The target is 5-carboxymethyl-2-hydroxymuconate isomerase from Rhodobacterales, or possibly one domain of it. The site is a mostly helical surface, and the starting design is a 67-residue minibinder with three helices. All structures and binding effects here come from computer prediction, not from experiments.

Target sequence: MPNVKLFIDQTQYGQVEQGVSALLPELRDLLCRTLSVGPGACQIAVMPVMGLPDQPPINVEMQLMPKDGRTPDMLRQAGMDLRACLHAATGLHVAVRISALDPASYIALK

Starting binder: NSPQFDQSVRNIREYILELKRSGEAGTEHGKFAIELLFRVLPAQARAYGATAPAEARADLERVVRSS

Folding the sequences together gives this model.
Amino acid sequence: MPNVKLFIDQTQYGQVEQGVSALLPELRDLLCRTLSVGPGACQIAVMPVMGLPDQPPINVEMQLMPKDGRTPDMLRQAGMDLRACLHAATGLHVAVRISALDPASYIALK
Amino acid sequence: NSPQFDQSVRNIREYILELKRSGEAGTEHGKFAIELLFRVLPAQARAYGATAPAEARADLERVVRSS
Repeated sequence: MPNVKLFIDQTQYGQVEQGVSALLPELRDLLCRTLSVGPGACQIAVMPVMGLPDQPPINVEMQLMPKDGRTPDMLRQAGMDLRACLHAATGLHVAVRISALDPASYIALK
Repeated sequence: NSPQFDQSVRNIREYILELKRSGEAGTEHGKFAIELLFRVLPAQARAYGATAPAEARADLERVVRSS
């Protein structure tokens, strides 16, 4: 159920897209191991965007359902690991934001 | 090695050194993080090309073990 979007500044996108693309299976494996889900439950997409030049060129948003065991410490560590891998691959500053979905109102038609 | 692969190796090296300086390299999380960083290496070799990827890996492994 984790939904991950990688927003990459369009001016940097061409330089890093091959490395990021090659890394996606490893990022999915990280999420599957950390969140105890199968690979079919993890969605990762990469999108070029226009952004301000003084902001992090890579922004990661992750949305997921709350569950027992998905503690704030565990999610923080998963976010730090995503950030480290993407920075290692790209050399670019990475920001990560993780939010829980509200089971009472969230609708997904897969 | 391609310049992009060499840059990735340098980035990985610096992150490992930071984990060691912070005292995190020996923790459960630090060991997991290092494992993930080593997975970046073959991904970058596939994307950009590397002539000596095994040597680069061996060098990084020495950094992990150094005191």

The site spans two stretches of the target, Gln15 to Thr34 and Gln77 to Gly91. The binder lays its second helix across them, with further contacts from its first. Each step adds mutations to the current lead, meaning the best design so far, and is compared with it.

## Step 1: S8Y+L36I+A43P

Variant S8Y+L36I+A43P is predicted to lower affinity sharply. In the starting binder, Ser8 hydrogen-bonds to the backbone of target Ala88, Leu36 rests against target Leu30 and Asp81, and Ala43 meets target Ala22 and Leu23. The variant cannot be placed reliably, so its contacts are unknown. Proline in the main binding helix is a likely culprit, since it breaks backbone hydrogen bonding, but the mutations are not tested separately.

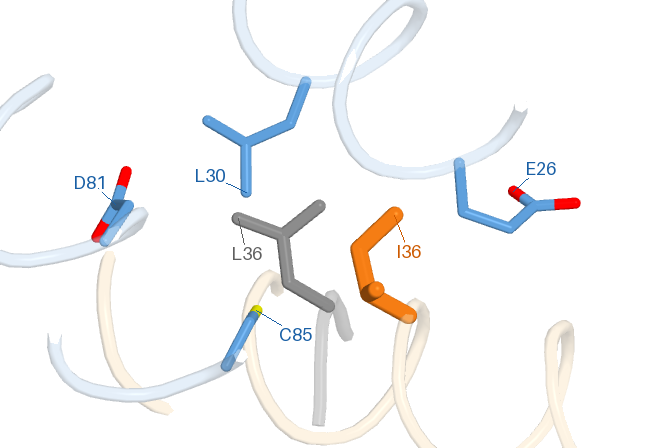
L36I near target Glu26, Leu30, Asp81 and Cys85, with the old side chain gray, the new one orange and target residues blue. These views use one predicted model apiece and draw its polar contacts as dashes; the text goes by what most predictions agree on, which may be fewer bonds.

## Step 2: F32Y+L37F+R46M

When F32Y+L37F+R46M is introduced, predicted binding declines steeply. In the binder's second helix, Tyr32 keeps the contacts with target Leu30 and Arg33, Phe37 reaches target Cys85 as well as Ala84, and Met46 gives up a faint touch on target Ala22. Elsewhere, the salt bridge from binder Glu35 to target Arg33 disappears. The larger Phe37 may disturb how the helix sits, though no single mutation can be blamed.

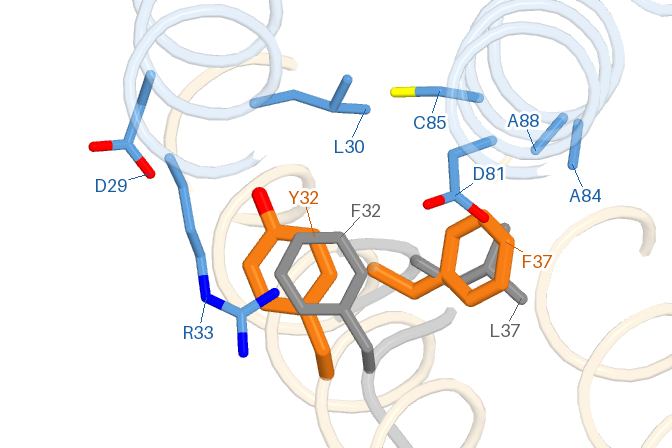
F32Y and L37F with target Leu30, Arg33, Ala84 and Cys85.

## Step 3: R39F

Bearing R39F, the binder is expected to bind less strongly. Its Arg39 forms salt bridges with target Glu26 and Asp29, whereas phenylalanine only leans against Glu26. The Glu35 bridge to target Arg33 also goes, while binder Arg46 picks up one to Glu26. This acidic patch appears to favor a positive charge at position 39, even with the target's own Arg33 nearby.

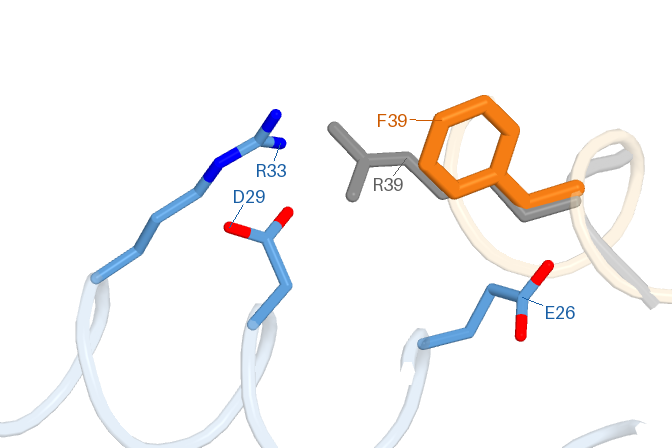
R39F beside target Glu26, Asp29 and Arg33.

## Step 4: Y15R

According to the prediction, the Y15R variant binds better, and it becomes the current lead. Tyr15, in the binder's first helix, lies against target Ala84, which the arginine only grazes. Binder Leu36 gains contact with target Cys85, Gln44 with target Gly19, and Ser8 with the backbone of target Ala89, while Leu37 leaves Ala84. Since arginine does so little directly, removing the ring may let the helices settle better.

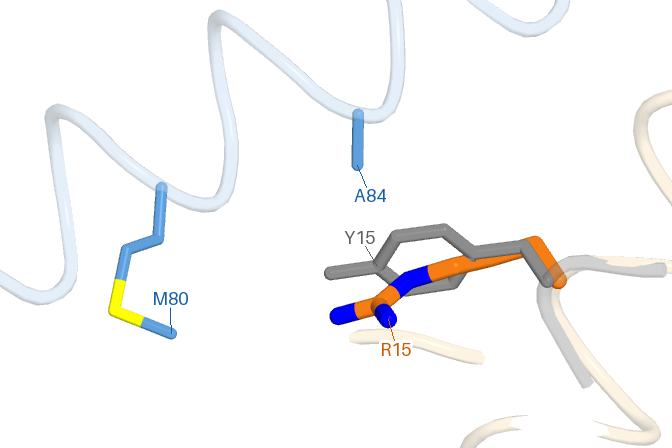
Y15R near target Met80 and Ala84.

## Step 5: F32N+E35R+Q44R

Variant F32N+E35R+Q44R is modelled as strongly affinity-lowering, with no trustworthy bound arrangement. In the current lead, Phe32 covers target Leu30, Arg33 and Asp81, Glu35 pairs with Arg33, and Gln44 sits by target Gly19 and Ala89. The mutations remove a ring, turn a charge attraction into probable repulsion, and put a charge on an uncharged patch. Any of these could contribute.

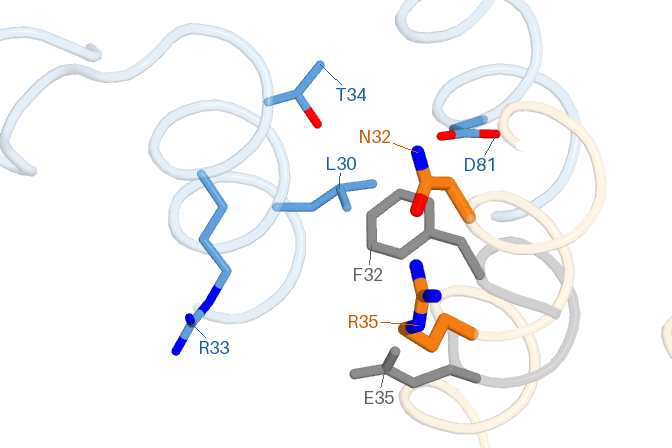
F32N and E35R with target Leu30, Arg33, Thr34 and Asp81.

## Step 6: F32K+L36Y+A47H

With F32K+L36Y+A47H in the current lead, computed binding falls sharply, and again the binder's position is uncertain. Lys32 would bring a positive charge up to target Arg33. Tyr36 would need more room than leucine among target Leu30, Asp81 and Cys85, as would His47 where alanine meets target Gln18. Repulsion and crowding are plausible causes, but cannot be told apart here.

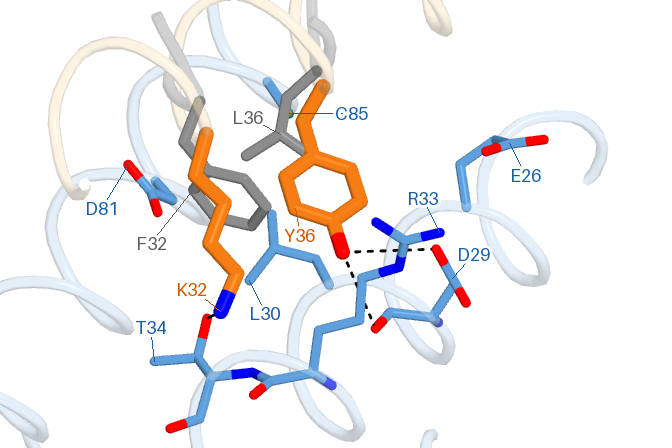
L36Y and F32K with target Leu30, Arg33, Asp81 and Cys85.

## Step 7: Q44M

Carrying Q44M, the binder is predicted to bind more strongly, so the current lead is now Y15R+Q44M. Methionine, in the second helix, keeps glutamine's contacts with target Gly19 and Ala89 but gives up its hydrogen bond to the Gly19 backbone. Binder Tyr48 gains a hydrogen bond to the Ala89 backbone, while Ser8 loses its own. A flexible, nonpolar side chain probably suits these small residues better than an amide, which is costly to pull out of water.

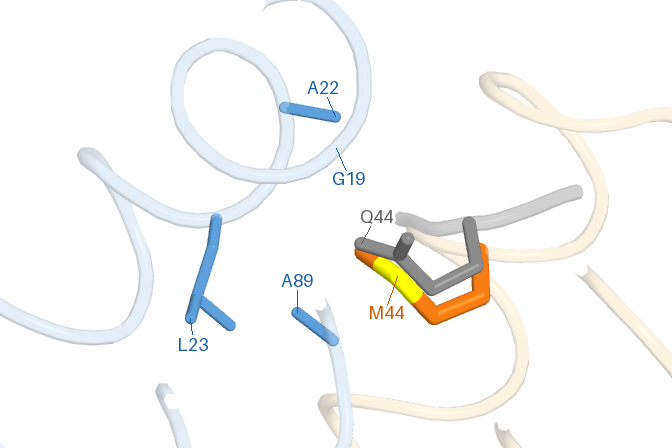
Q44M among target Gly19, Ala22, Leu23 and Ala89.

## Step 8: A47Y

The prediction has the A47Y variant binding far worse than the current lead. Binder Ala47 touches target Gln18, and tyrosine extends that contact to target Ala22. However, the neighboring binder Tyr48 loses its close fit against target Gly19. The helices may approach too closely here to accommodate a ring, so the added contact brings no net benefit.

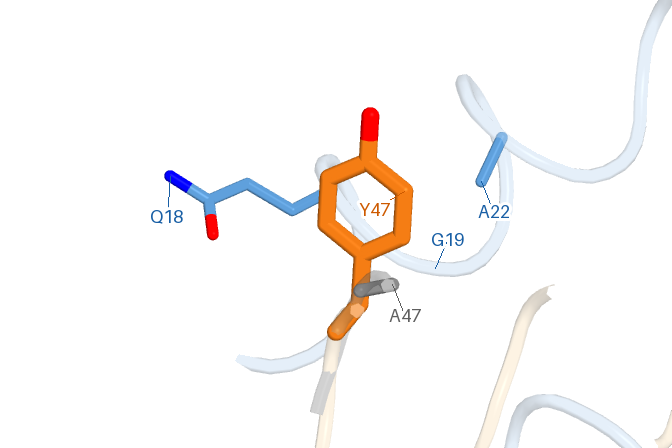
A47Y opposite target Gln18, Gly19 and Ala22.

## Step 9: F32L+E35K+R39L

Variant F32L+E35K+R39L is computed to lose a great deal of affinity. Binder Leu32 no longer holds target Leu30 and Arg33, Lys35 cannot replace the salt bridge to Arg33, and Leu39 merely brushes target Glu26, with no bridge to it or Asp29. Some new nonpolar contacts form farther along the helix. The result fits step 3 in suggesting that matched charges matter, though the lost ring may share the blame.

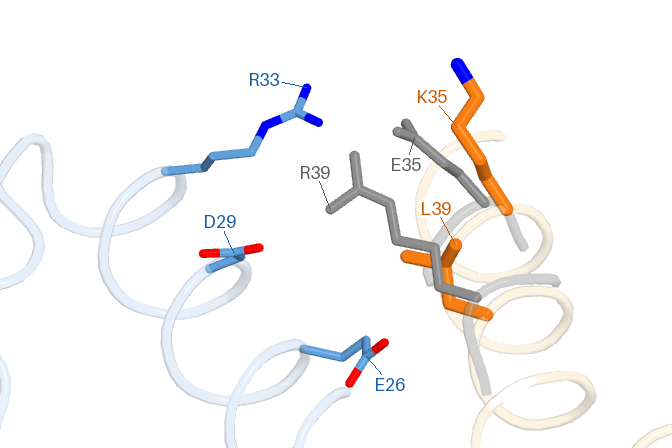
R39L and E35K facing target Glu26, Asp29 and Arg33.

## Step 10: S8A+F32Y+P42A

When S8A+F32Y+P42A is introduced, predicted binding improves, and all three join the current lead. Binder Ala8 gives up serine's hydrogen bond to the target Ala88 backbone. Tyr32 stays against target Arg33 but leaves Leu30, and position 42 has no lasting target contact before or after. Meanwhile, binder Leu36 gains target Cys85, and Val40 gains target Ala88 and Ala89.

Alanine favors helices more than serine or proline does, so better helical geometry could explain the gain, though no mutation is isolated. F32Y also appears in step 2, which shows how little a combined result says about one member.

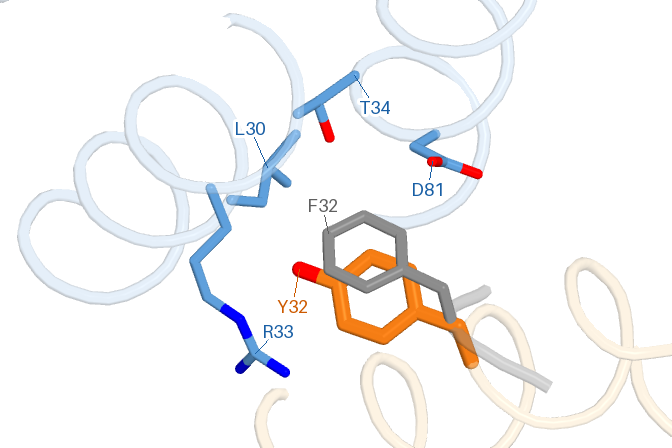
F32Y with target Leu30, Arg33, Thr34 and Asp81.

## Step 11: Y32W

Bearing Y32W, the binder is expected to bind with about the same strength, so Tyr32 stays. Tryptophan reaches target Leu30 and Asp81 in addition to Arg33, but binder Glu35 loses its salt bridge and Leu36 its contact with Asp81. The larger ring seems to fit, with gains and losses roughly cancelling.

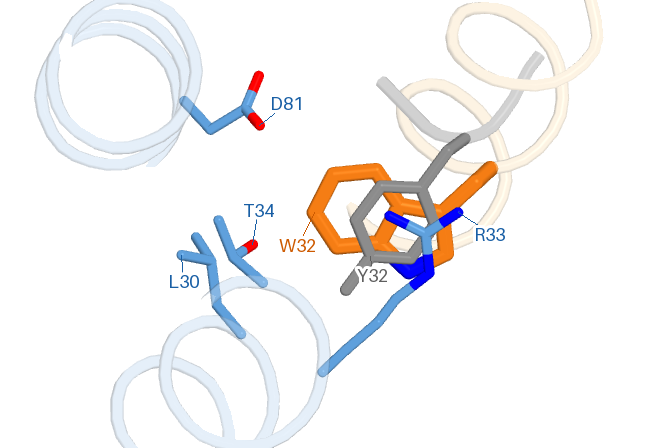
Y32W with target Leu30, Arg33, Thr34 and Asp81.

## Step 12: H29K

According to the prediction, the H29K variant binds much like the current lead, and it is not kept. Histidine and lysine both lie against target Gln77 from the start of the binder's second helix. Lysine forms no salt bridge, which may be why its charge adds nothing evident.

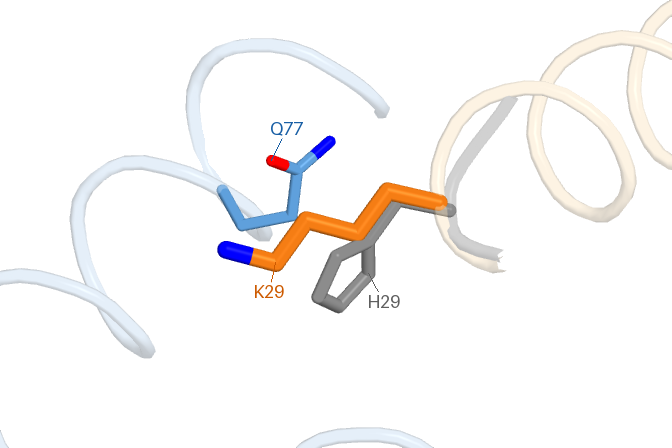
H29K next to target Gln77.

## Step 13: R15A

Variant R15A is modelled as affinity-preserving, and binder Arg15 remains. Alanine drops the arginine's marginal contact with target Ala84 at no apparent cost. This supports the reading that step 4 benefits from losing tyrosine more than from gaining arginine.

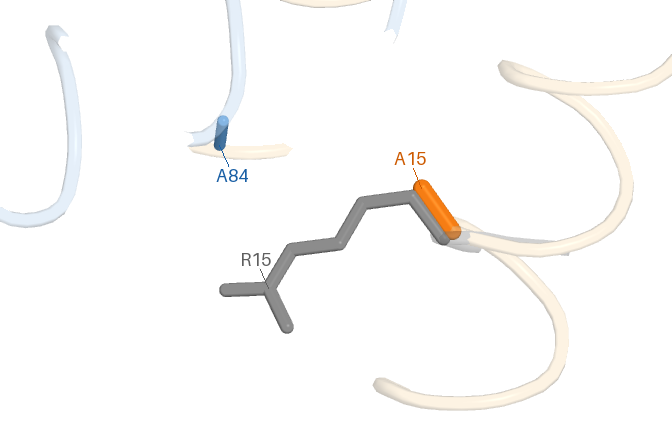
R15A near target Ala84.

## Step 14: R15I+A47M+Y48I

When R15I+A47M+Y48I goes into the current lead, computed binding drops steeply. Binder Ile15 now contacts target His87 and Ala88, and Met47 meets target Ala22. Ile48 keeps target Gln18 but loses Gly19, along with tyrosine's hydrogen bonds to the Gln15 and Gly19 backbone. The binder's Glu35 salt bridge and Leu36 contact with target Leu30 also go. Losing Tyr48 and enlarging position 47 are both plausible causes, the latter echoing step 8.

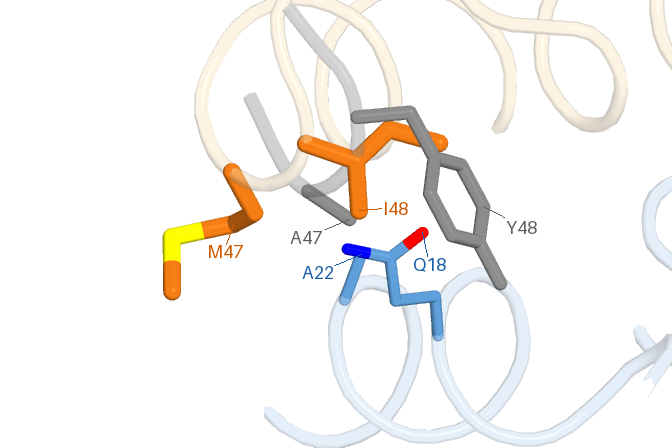
Y48I and A47M by target Gln18 and Ala22, with the old binder laid onto the new pose.

## Step 15: V63L

With V63L, the binder's predicted strength is essentially unchanged, and the mutation is left out. Position 63 is in the third helix, where neither valine nor leucine makes sustained contact with the target. Little effect is unsurprising for so conservative a swap away from the interface.

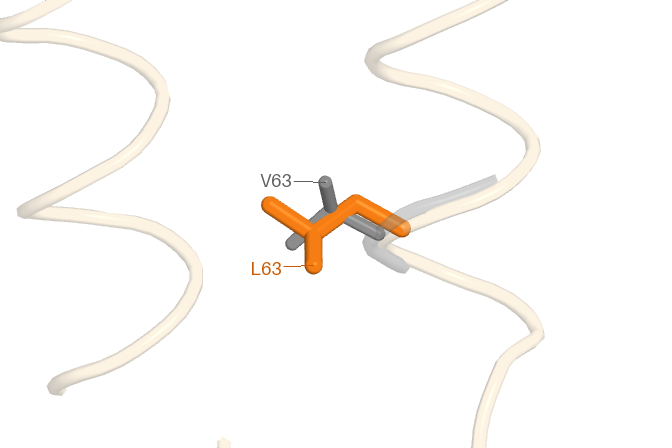
V63L, with no target residue close enough to be drawn.

## Step 16: Q4F

The prediction has the Q4F variant binding about as well as the current lead, so it is not adopted. Near the binder's N-terminus, phenylalanine turns a glancing contact with target Gln15 into a fuller one, while binder Tyr48 loses its hydrogen bond to that residue's backbone. Covering this polar edge seems to offer little.

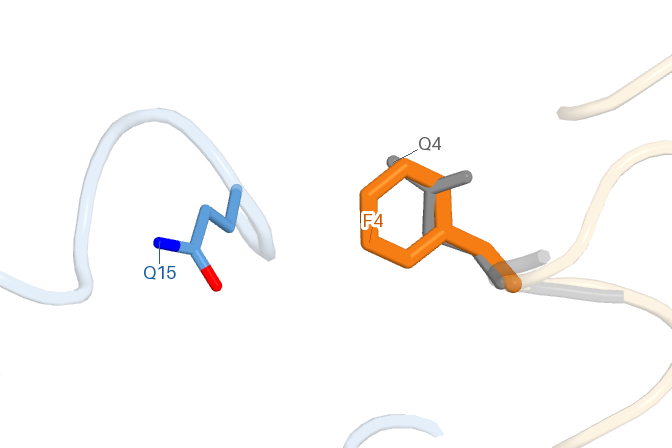
Q4F against target Gln15.

## Step 17: Q7M

Variant Q7M is predicted to leave affinity about where it is, and it is not carried forward. Gln7, in the binder's first helix, skims target Thr90 and Gly91, whereas methionine settles against Thr90. Binder His29 gains a hydrogen bond to target Asp81 and Arg46 a salt bridge to target Glu26, while Tyr48 loses its bond to the target Gln15 backbone. The contacts do not explain why these changes balance.

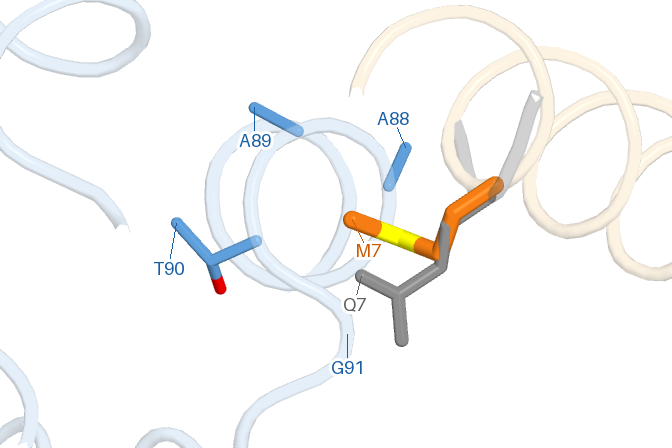
Q7M near target Ala88, Ala89, Thr90 and Gly91.

## The resulting design

The best design is the lead from step 10, carrying S8A+Y15R+F32Y+P42A+Q44M. It is predicted to bind far better than the starting binder, and its interface is modelled with confidence.

Final binder: NSPQFDQAVRNIRERILELKRSGEAGTEHGKYAIELLFRVLAAMARAYGATAPAEARADLERVVRSS

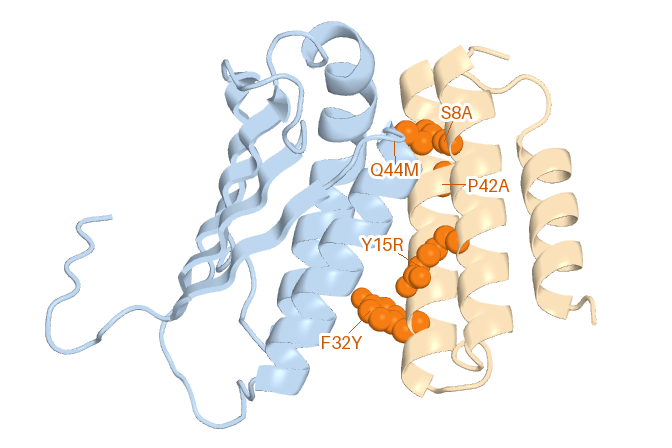
The whole final complex, with the target pale blue, the binder pale orange and the side chains that differ from the start as orange spheres.

## What this target wants

The predictions favor a well-formed second helix with a nonpolar middle. Binder Leu36, Val40, Ala43 and Met44 cover target Gly19, Ala22, Leu23, Leu30, Cys85, Ala88 and Ala89. Of these positions, only 44 is tested alone, and there methionine beats glutamine.

At one end, the favored designs match the target's charges, with binder Arg39 facing Glu26 and Asp29, and binder Glu35 facing Arg33. An aromatic ring at position 32 sits beside them, and tyrosine and tryptophan serve about equally. At the other end, they keep Ala47 small and retain Tyr48 against target Gln18 and Gly19. From the first helix, Asn11 hydrogen-bonds to the backbone of target His87 and Ala88, although it is never varied. Position 15 does well with arginine or alanine, and the mutations tried at 4, 7, 29 and 63 make little difference.

The clearest things to avoid, by these predictions, are tyrosine at 15 or 47 and phenylalanine in place of Arg39. A positive charge at 35, a nonaromatic residue at 32, proline at 43 and loss of Tyr48 also look unfavorable, but that evidence comes only from combined mutations.